Target, a PIN domain-containing protein from a Euryarchaeota archaeon: MPTKAVLDSNVFLFGFERPRSNSHRILEKLAAGELRGVVTDRIVREVIGYLRKYYGKDLAVQFRGYILSTCDLILEADLDVRSDLVFLVGEKDAGALAAARALGLARLVSTDRDFARAPERRTPREFLVELREKPAPSDE

Starting nanobody, numbered sequentially along the chain: DVQLVESGGGLVQPGGSLRLSCAASESLSNIAVLAWYRQGPGEQRELVAVINTILPNLYADSVKGRFTISRDNAKNMVYLLMSNLRPEDTAVYYCNRNKNGPWGQGTQVTVSS

Backbone model:
């Protein structure tokens, strides 16, 4: 079974735009089947909205197919997003943390410092080191 | 702050071929996505082809099978090989990282019998 982790929207966006980043290496591992991602519907909407705005509809649709083929989708409406999670990481980020906890996942990968107070949070660099991978020189 | 300069346009007959070039001012190895766009007379600018590091090359339906996008990171170049050209392909062609600009001067392609 591949390692499974919640992947925040910034992992996809930074990884797509920065081919020498740690986030990009994570996207390569997803494509190779070495990782399985977990995303919420909010994460998908954020990624696709950004790509549609800056790259156009056809690329955004293609990337959505990549996410859905490499990640499990969890709807925020199906999660109990408790007020203590909202207090800990903020309203927009609480769904991703709730998904990690509902699935018993130890890791949520994000470059966003708003997650820094969650013990599940890993930067892309920290996550790769835990997988015994040599991280890129990138600071994310 | 990347500067992208298009070249290689010209006048060709229907059925002809042409290769457009896009020269980048910085290393393409740090740029995941590059694309060709075009704008015909009186038309809006439209996507032609995209090359990136994660997904297969993407082509507009009107050019599939006739156009090929490629990149040479060592030379900092992106290419658009256009085959079996039609009058409808007449446009100014631009390369860019995304659809929001800034835009260069472009390179004119004219397909005329």
């Amino acid at each position: 079974m591949p390692t499974k982790a919640v992947l925040d929207s910034n992992v996809f966006l930074f990884g797509f735009e920065r081919p020498r980043s740690n986030s990009h290496r994570i996207l390569e591992k997803l494509a190779a089947g070495e990782l399985r991602g977990v995303v919420t519907d909010r994460i998908v909407r954020e990624v696709i909205g950004y790509l549609r705005k800056y790259y156009g509809k056809d690329l955004a649709v293609q990337f959505r197919g990549y996410i859905l083929s490499t990640c499990d989708l969890i709807l925020e409406a199906d999660l109990d997003v408790r007020s203590d999670l909202v207090f800990l990481v903020g309203e927009k980020d609480a769904g991703a943390l709730a998904a990690a906890r509902a699935l018993g996942l130890a890791r949520l990968v994000s470059t966003d410092r708003d997650f820094a107070r969650a013990p599940e949070r890993r930067t892309p660099r920290e996550f790769l080191v835990e997988l015994r991978e040599k991280p890129a020189p990138s600071d994310e | 702050d990347v500067q992208l300069v298009e070249s290689g346009g010209g006048l060709v007959q229907p059925g002809g071929s042409l290769r457009l070039s896009c020269a980048a001012s910085e290393s393409l190895s740090n740029i995941a996505v590059l694309a060709w766009y075009r704008q015909g007379p009186g038309e809006q600018r439209e996507l032609v082809a995209v090359i990136n590091t994660i997904l297969p090359n993407l082509y507009a339906d009107s050019v599939k099978g006739r156009f090929t996008i490629s990149r040479d990171n060592a030379k900092n170049m992106v290419y658009l090989l256009m085959s079996n050209l039609r009058p409808e392909d007449t446009a100014v062609y631009y390369c860019n990282r995304n659809k929001n600009g800034p835009w260069g001067q472009g390179t004119q392609v004219t397909v005329s019998s």

All structures and binding outcomes here were predicted by a model, not measured in an assay.

## Trial 1: L55W/L58I

The L55W/L58I variant was predicted to perform far worse than the starting design. In the binder's CDR2, Leu55 had packed against the target's Gln62, Phe63 and Tyr66, and Leu58 against its Asp58 and Leu59. The variant could not be placed reliably. Tryptophan's bulk or isoleucine's branching may have spoiled the fit along this helix.

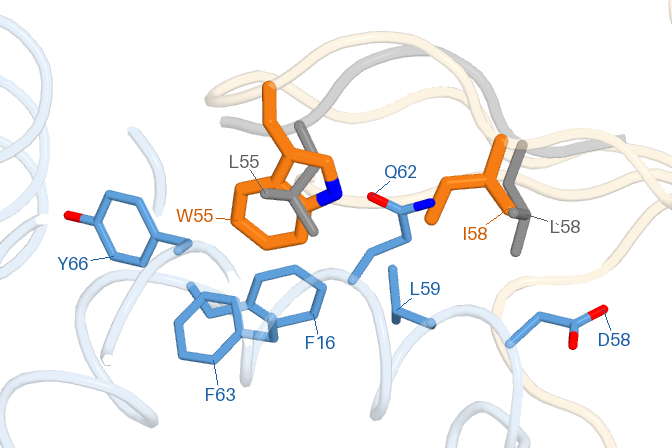
L55W/L58I near target Asp58, Leu59, Gln62, Phe63 and Tyr66, with old side chains gray, new ones orange and target residues blue. The close-ups each come from a single predicted structure, whose polar contacts are dashed; the description keeps to bonds found in a majority of the models.

## Trial 2: V33I/I54L

The V33I/I54L mutant looked like an improvement in the model. In CDR1, Ile33 kept valine's contacts with the target's Phe16 and Tyr55. In CDR2, Leu54 stayed against target Tyr66 but traded His24 for Leu27 and Phe63, more hydrophobic company that plausibly suited it. The binder's Thr53 and Lys99 also gained packing on target Pro19 and Tyr55, respectively. Neither change was tested alone, and both entered the working design.

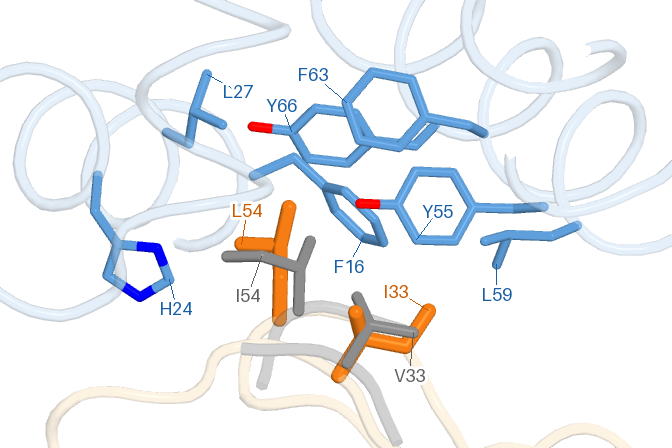
V33I/I54L with target Phe16, His24, Leu27, Tyr55, Phe63 and Tyr66.

## Trial 3: I31R/N98L

When I31R/N98L was introduced, the predicted complex was much weaker. Ile31 in CDR1 had only grazed the target's Pro19, while Asn98 in CDR3 had rested on its Tyr55. No dependable binding arrangement emerged, leaving the cause unresolved.

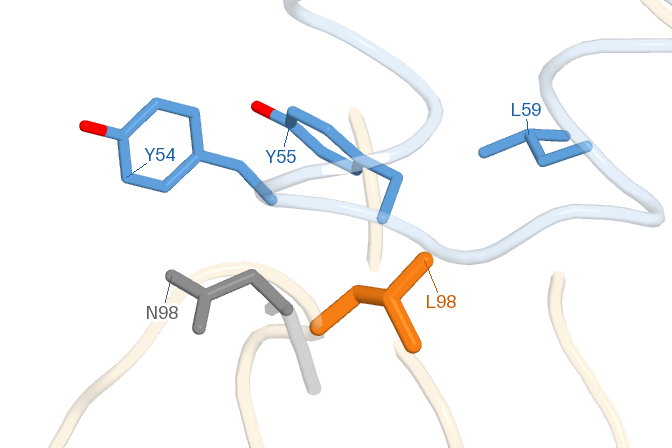
N98L with target Tyr54, Tyr55 and Leu59.

## Trial 4: N30D/N98G

Following N30D/N98G, the binder was predicted to bind more strongly. In CDR1, Asp30 turned a glancing contact into a salt bridge with the target's Arg20. Gly98 gave up most of the packing on target Tyr55. Next door, the binder's Lys99 gained a salt bridge with target Glu17, while losing a backbone hydrogen bond to Tyr54 and contact with Gly56. The new charge pairs may have outweighed those losses, and both changes were kept.

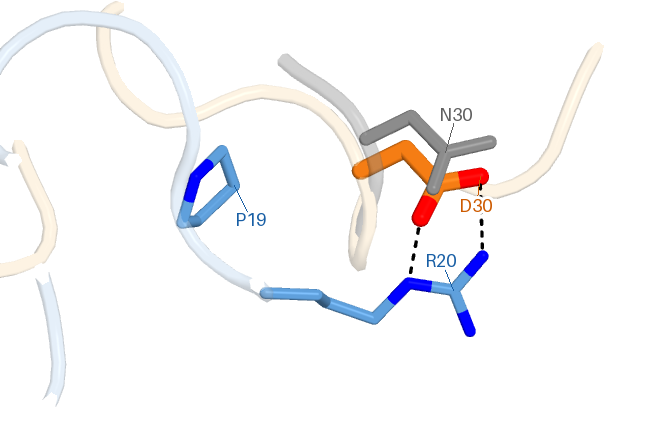
N30D with target Pro19 and Arg20.

## Trial 5: I31F/L54Y

By the model's reckoning, I31F/L54Y was a far weaker binder than the working design. The binder's Leu54 had now been sitting among the target's His24, Leu27 and Tyr66, with Ile31 at the interface's edge. The variant had no trustworthy pose. Tyrosine may have been too large for that hollow, but Phe31 could equally have been responsible.

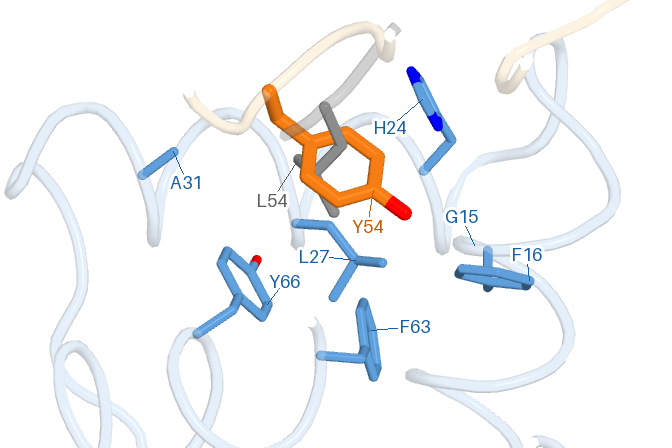
L54Y with target Phe16, His24, Leu27, Phe63 and Tyr66.

## Trial 6: L54I/L55E

The L54I/L55E variant was predicted to perform worse than the working design. Both binder positions kept their partners, and Val50 gained contact with the target's Leu59. Glu55, however, put a charge against target Phe63 and Tyr66, a probable cost. The return to isoleucine at 54 may also have contributed.

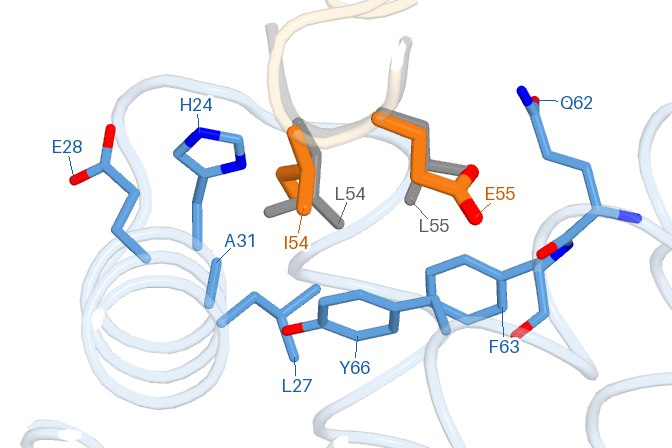
L54I/L55E with target His24, Leu27, Gln62, Phe63 and Tyr66.

## Trial 7: I31F/L55I

The I31F/L55I mutant looked like a large step backward in the prediction. Phe31 still only brushed the target's Pro19, and Ile55 retained leucine's partners. The binder's Leu54, though, shifted from target Tyr66 to Glu28. Branching close to the backbone at 55 may have displaced CDR2, although Phe31, shared with trial 5, remained a suspect.

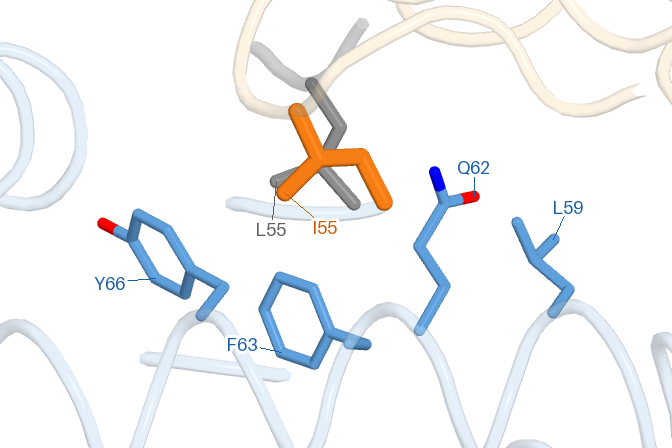
L55I with target Leu59, Gln62, Phe63 and Tyr66.

## Trial 8: T53S

With T53S introduced, the modelled complex was about as tight as before. Either side chain at this CDR2 position made only light contact with the target's Pro19 and His24, so threonine's methyl group seemed to matter little. The binder's Lys99 picked up packing on target Tyr54, to no evident benefit. Thr53 stayed.

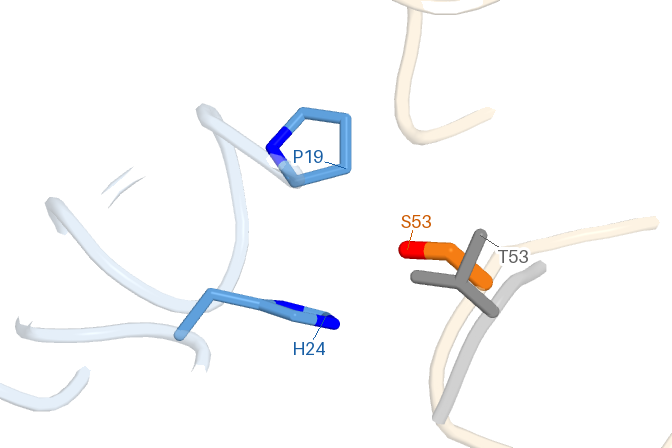
T53S with target Pro19 and His24.

## Trial 9: A32H/P56S

Following A32H/P56S, predicted binding was weaker. In CDR1, Ala32 had packed on the target's Glu17 and Pro19; histidine kept Pro19 but exchanged Glu17 for Phe16. In CDR2, Ser56 preserved proline's backbone hydrogen bond to target Gln62. Crowding at 32 or lost loop rigidity at 56 could explain the decline.

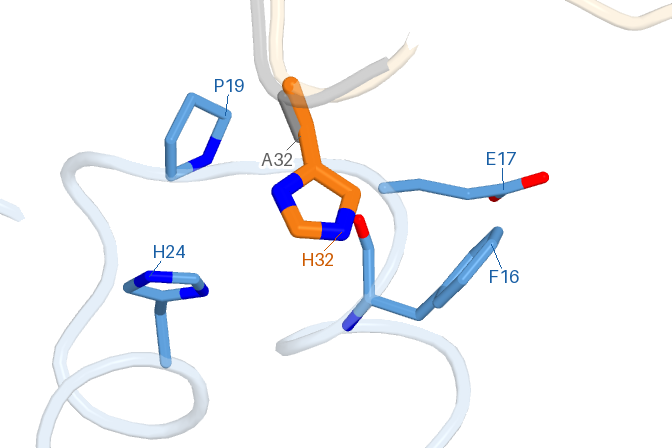
A32H with target Phe16, Glu17, Pro19 and His24.

## Trial 10: I31V

The model rated the I31V variant about as good a binder as the working design. Valine skimmed the target's Pro19 just as isoleucine had, suggesting that this peripheral position tolerated a slightly smaller aliphatic side chain. Ile31 was retained.

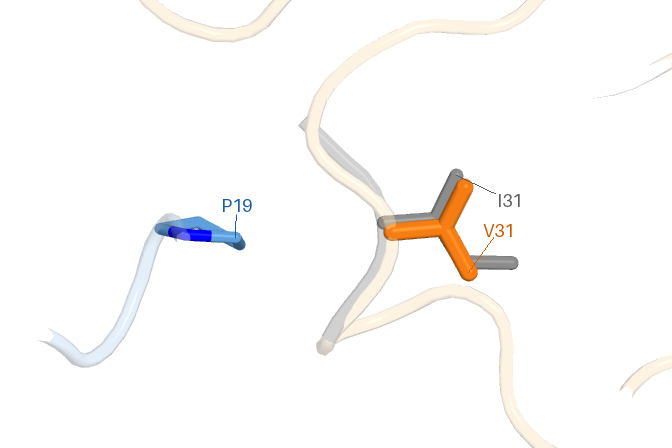
I31V with target Pro19.

## Trial 11: A32R

The A32R variant was predicted to perform far worse than the working design. Although the target's Glu17 offered an opposite charge nearby, the model found no convincing pose. Alanine had fitted against target Glu17 and Pro19, and there was probably no room for arginine, a reading consistent with the earlier histidine variant.

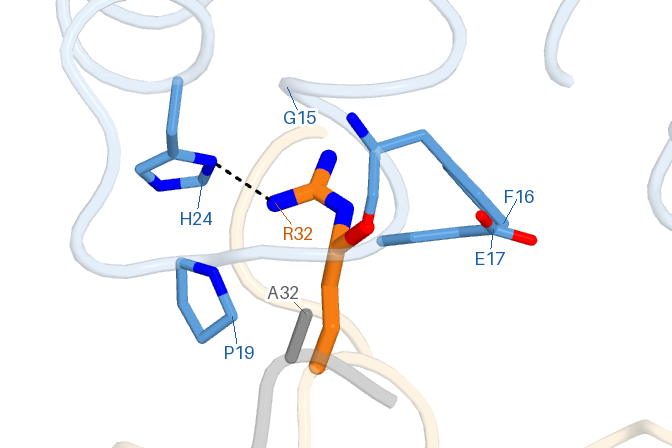
A32R with target Phe16, Glu17, Pro19 and His24.

## Trial 12: K99Y

In the model, the K99Y mutant looked like a major setback. Lys99 in CDR3 had formed a salt bridge with the target's Glu17 and a hydrogen bond to its Tyr50. Tyrosine lost both, keeping contact with target Tyr55 while adding Gly56 and a backbone hydrogen bond to Tyr54. Gains elsewhere, including a hydrogen bond from binder Ser29 to target Arg20, did not compensate. Lysine's charged tip therefore appeared important.

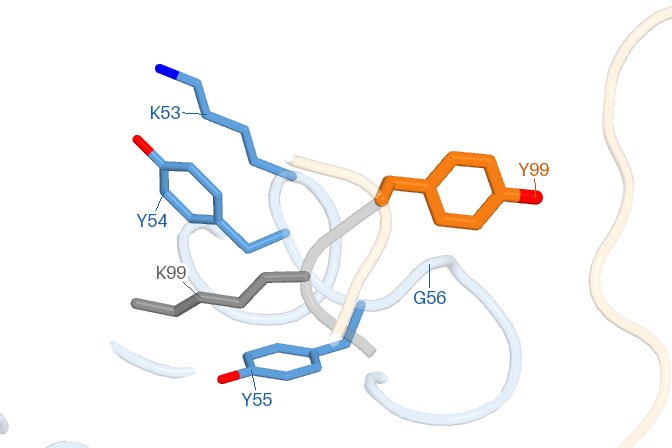
K99Y with target Lys53, Tyr54, Tyr55 and Gly56, the old binder laid onto the new pose.

## Trial 13: D30S/N57S

When D30S/N57S was introduced, the computed complex was weaker. Ser30 could not maintain the salt bridge with the target's Arg20, and Ser57 in CDR2 lost asparagine's faint contact with target Gln62. The missing charge seemed the likelier cause, though the changes were not separated.

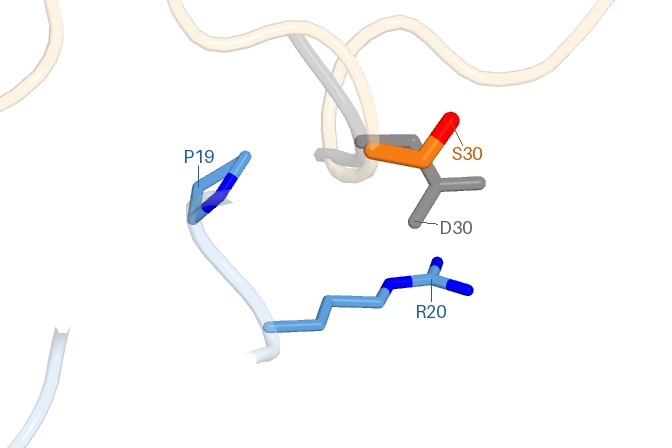
D30S with target Pro19 and Arg20.

## Trial 14: S29P/L55W

Following S29P/L55W, the binder was expected to bind much more weakly. Pro29 in CDR1 remained marginal, like serine. Trp55 kept leucine's partners, but its neighbors were disturbed: binder Leu54 left target Tyr66 for Glu28, and Pro56 lost its hydrogen bond to target Gln62. Binder Ile33 also moved from target Tyr55 to Leu59. The large ring may have pushed CDR2 out of place, though proline could also have strained CDR1.

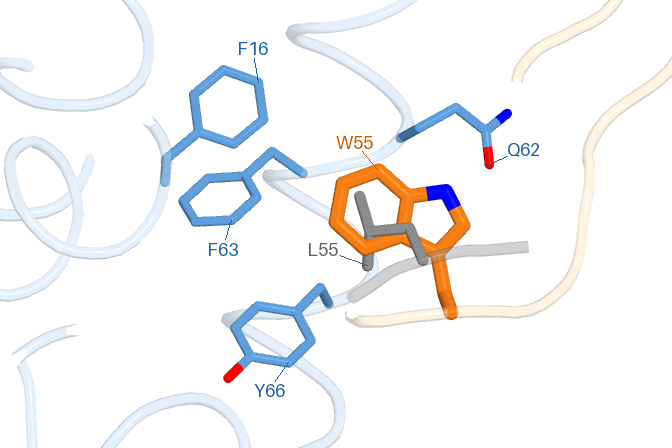
L55W with target Phe16, Gln62, Phe63 and Tyr66.

## Trial 15: N52T

By the model's reckoning, N52T was a stronger binder than the working design. In CDR2, Asn52 had by now been making only slight contact with the target's Gln62. Threonine packed on target Phe16, while the binder's Ile33 lost contact with that ring. Threonine's methyl group probably suited the aromatic surface better than an amide did. The change was carried forward.

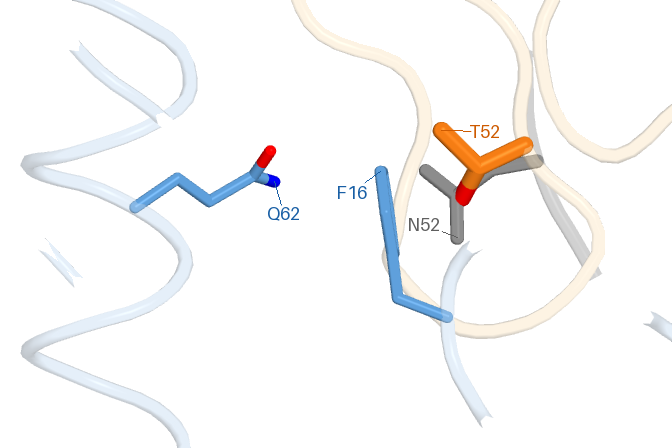
N52T with target Phe16 and Gln62.

## Trial 16: A32G

The A32G variant was predicted to perform better than the working design. Glycine replaced alanine's packing on the target's Glu17 and Pro19 with a backbone-to-backbone hydrogen bond to Glu17. Binder Ile33 regained target Phe16. Binder Asp30 lost its salt bridge with target Arg20, but hydrogen-bonded to that residue's backbone and packed on Arg18. Removing the methyl group apparently let CDR1 settle closer, in keeping with the poorer predictions for larger residues here. The change was kept.

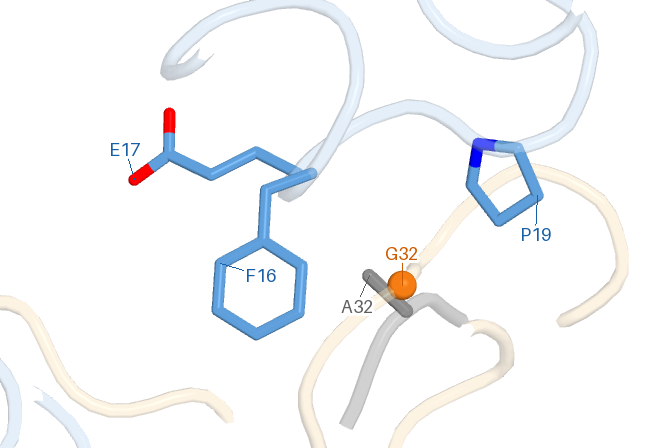
A32G with target Phe16, Glu17 and Pro19.

## The final design and the target's preferences

The best design carried N30D/A32G/V33I/N52T/I54L/N98G and was predicted to bind far better than the start, with a confidently modelled interface.

Final sequence: DVQLVESGGGLVQPGGSLRLSCAASESLSDIGILAWYRQGPGEQRELVAVITTLLPNLYADSVKGRFTISRDNAKNMVYLLMSNLRPEDTAVYYCNRGKNGPWGQGTQVTVSS

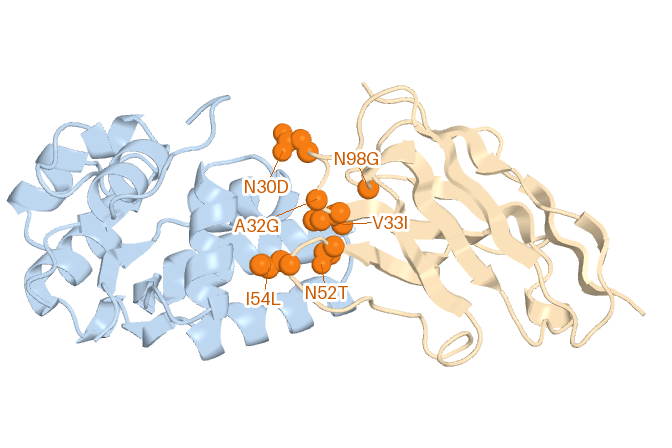
The whole final complex, with the target pale blue, the binder pale orange and side chains that differ from the start as orange spheres.

The predictions favored moderately sized, mostly aliphatic side chains over the target's hydrophobic patch. The binder's Ile33, Thr52, Leu54 and Leu55 converged on target Phe16, with the two leucines extending across Leu27, Phe63 and Tyr66. Binder Ile33, Val50 and Leu58 covered target Leu59, and Pro56 hydrogen-bonded through its backbone to target Gln62.

Around that patch, the model favored complementary charges and close backbone approach: lysine at binder position 99 for the target's Glu17 and Tyr50, glycine at 32 for the Glu17 backbone, and aspartate at 30 for the arginine-bearing loop, where its final salt bridge was with Arg18. Gly98 arrived together with Asp30, so its own value remained uncertain. Binder positions 31 and 53 tolerated slight trimming.

The clearest things to avoid in the binder, by these predictions, were arginine at 32 and tyrosine in place of Lys99. Variants with large residues at 31, histidine at 32, tyrosine at 54 or any tested replacement for Leu55 also fared worse, although each carried a second change.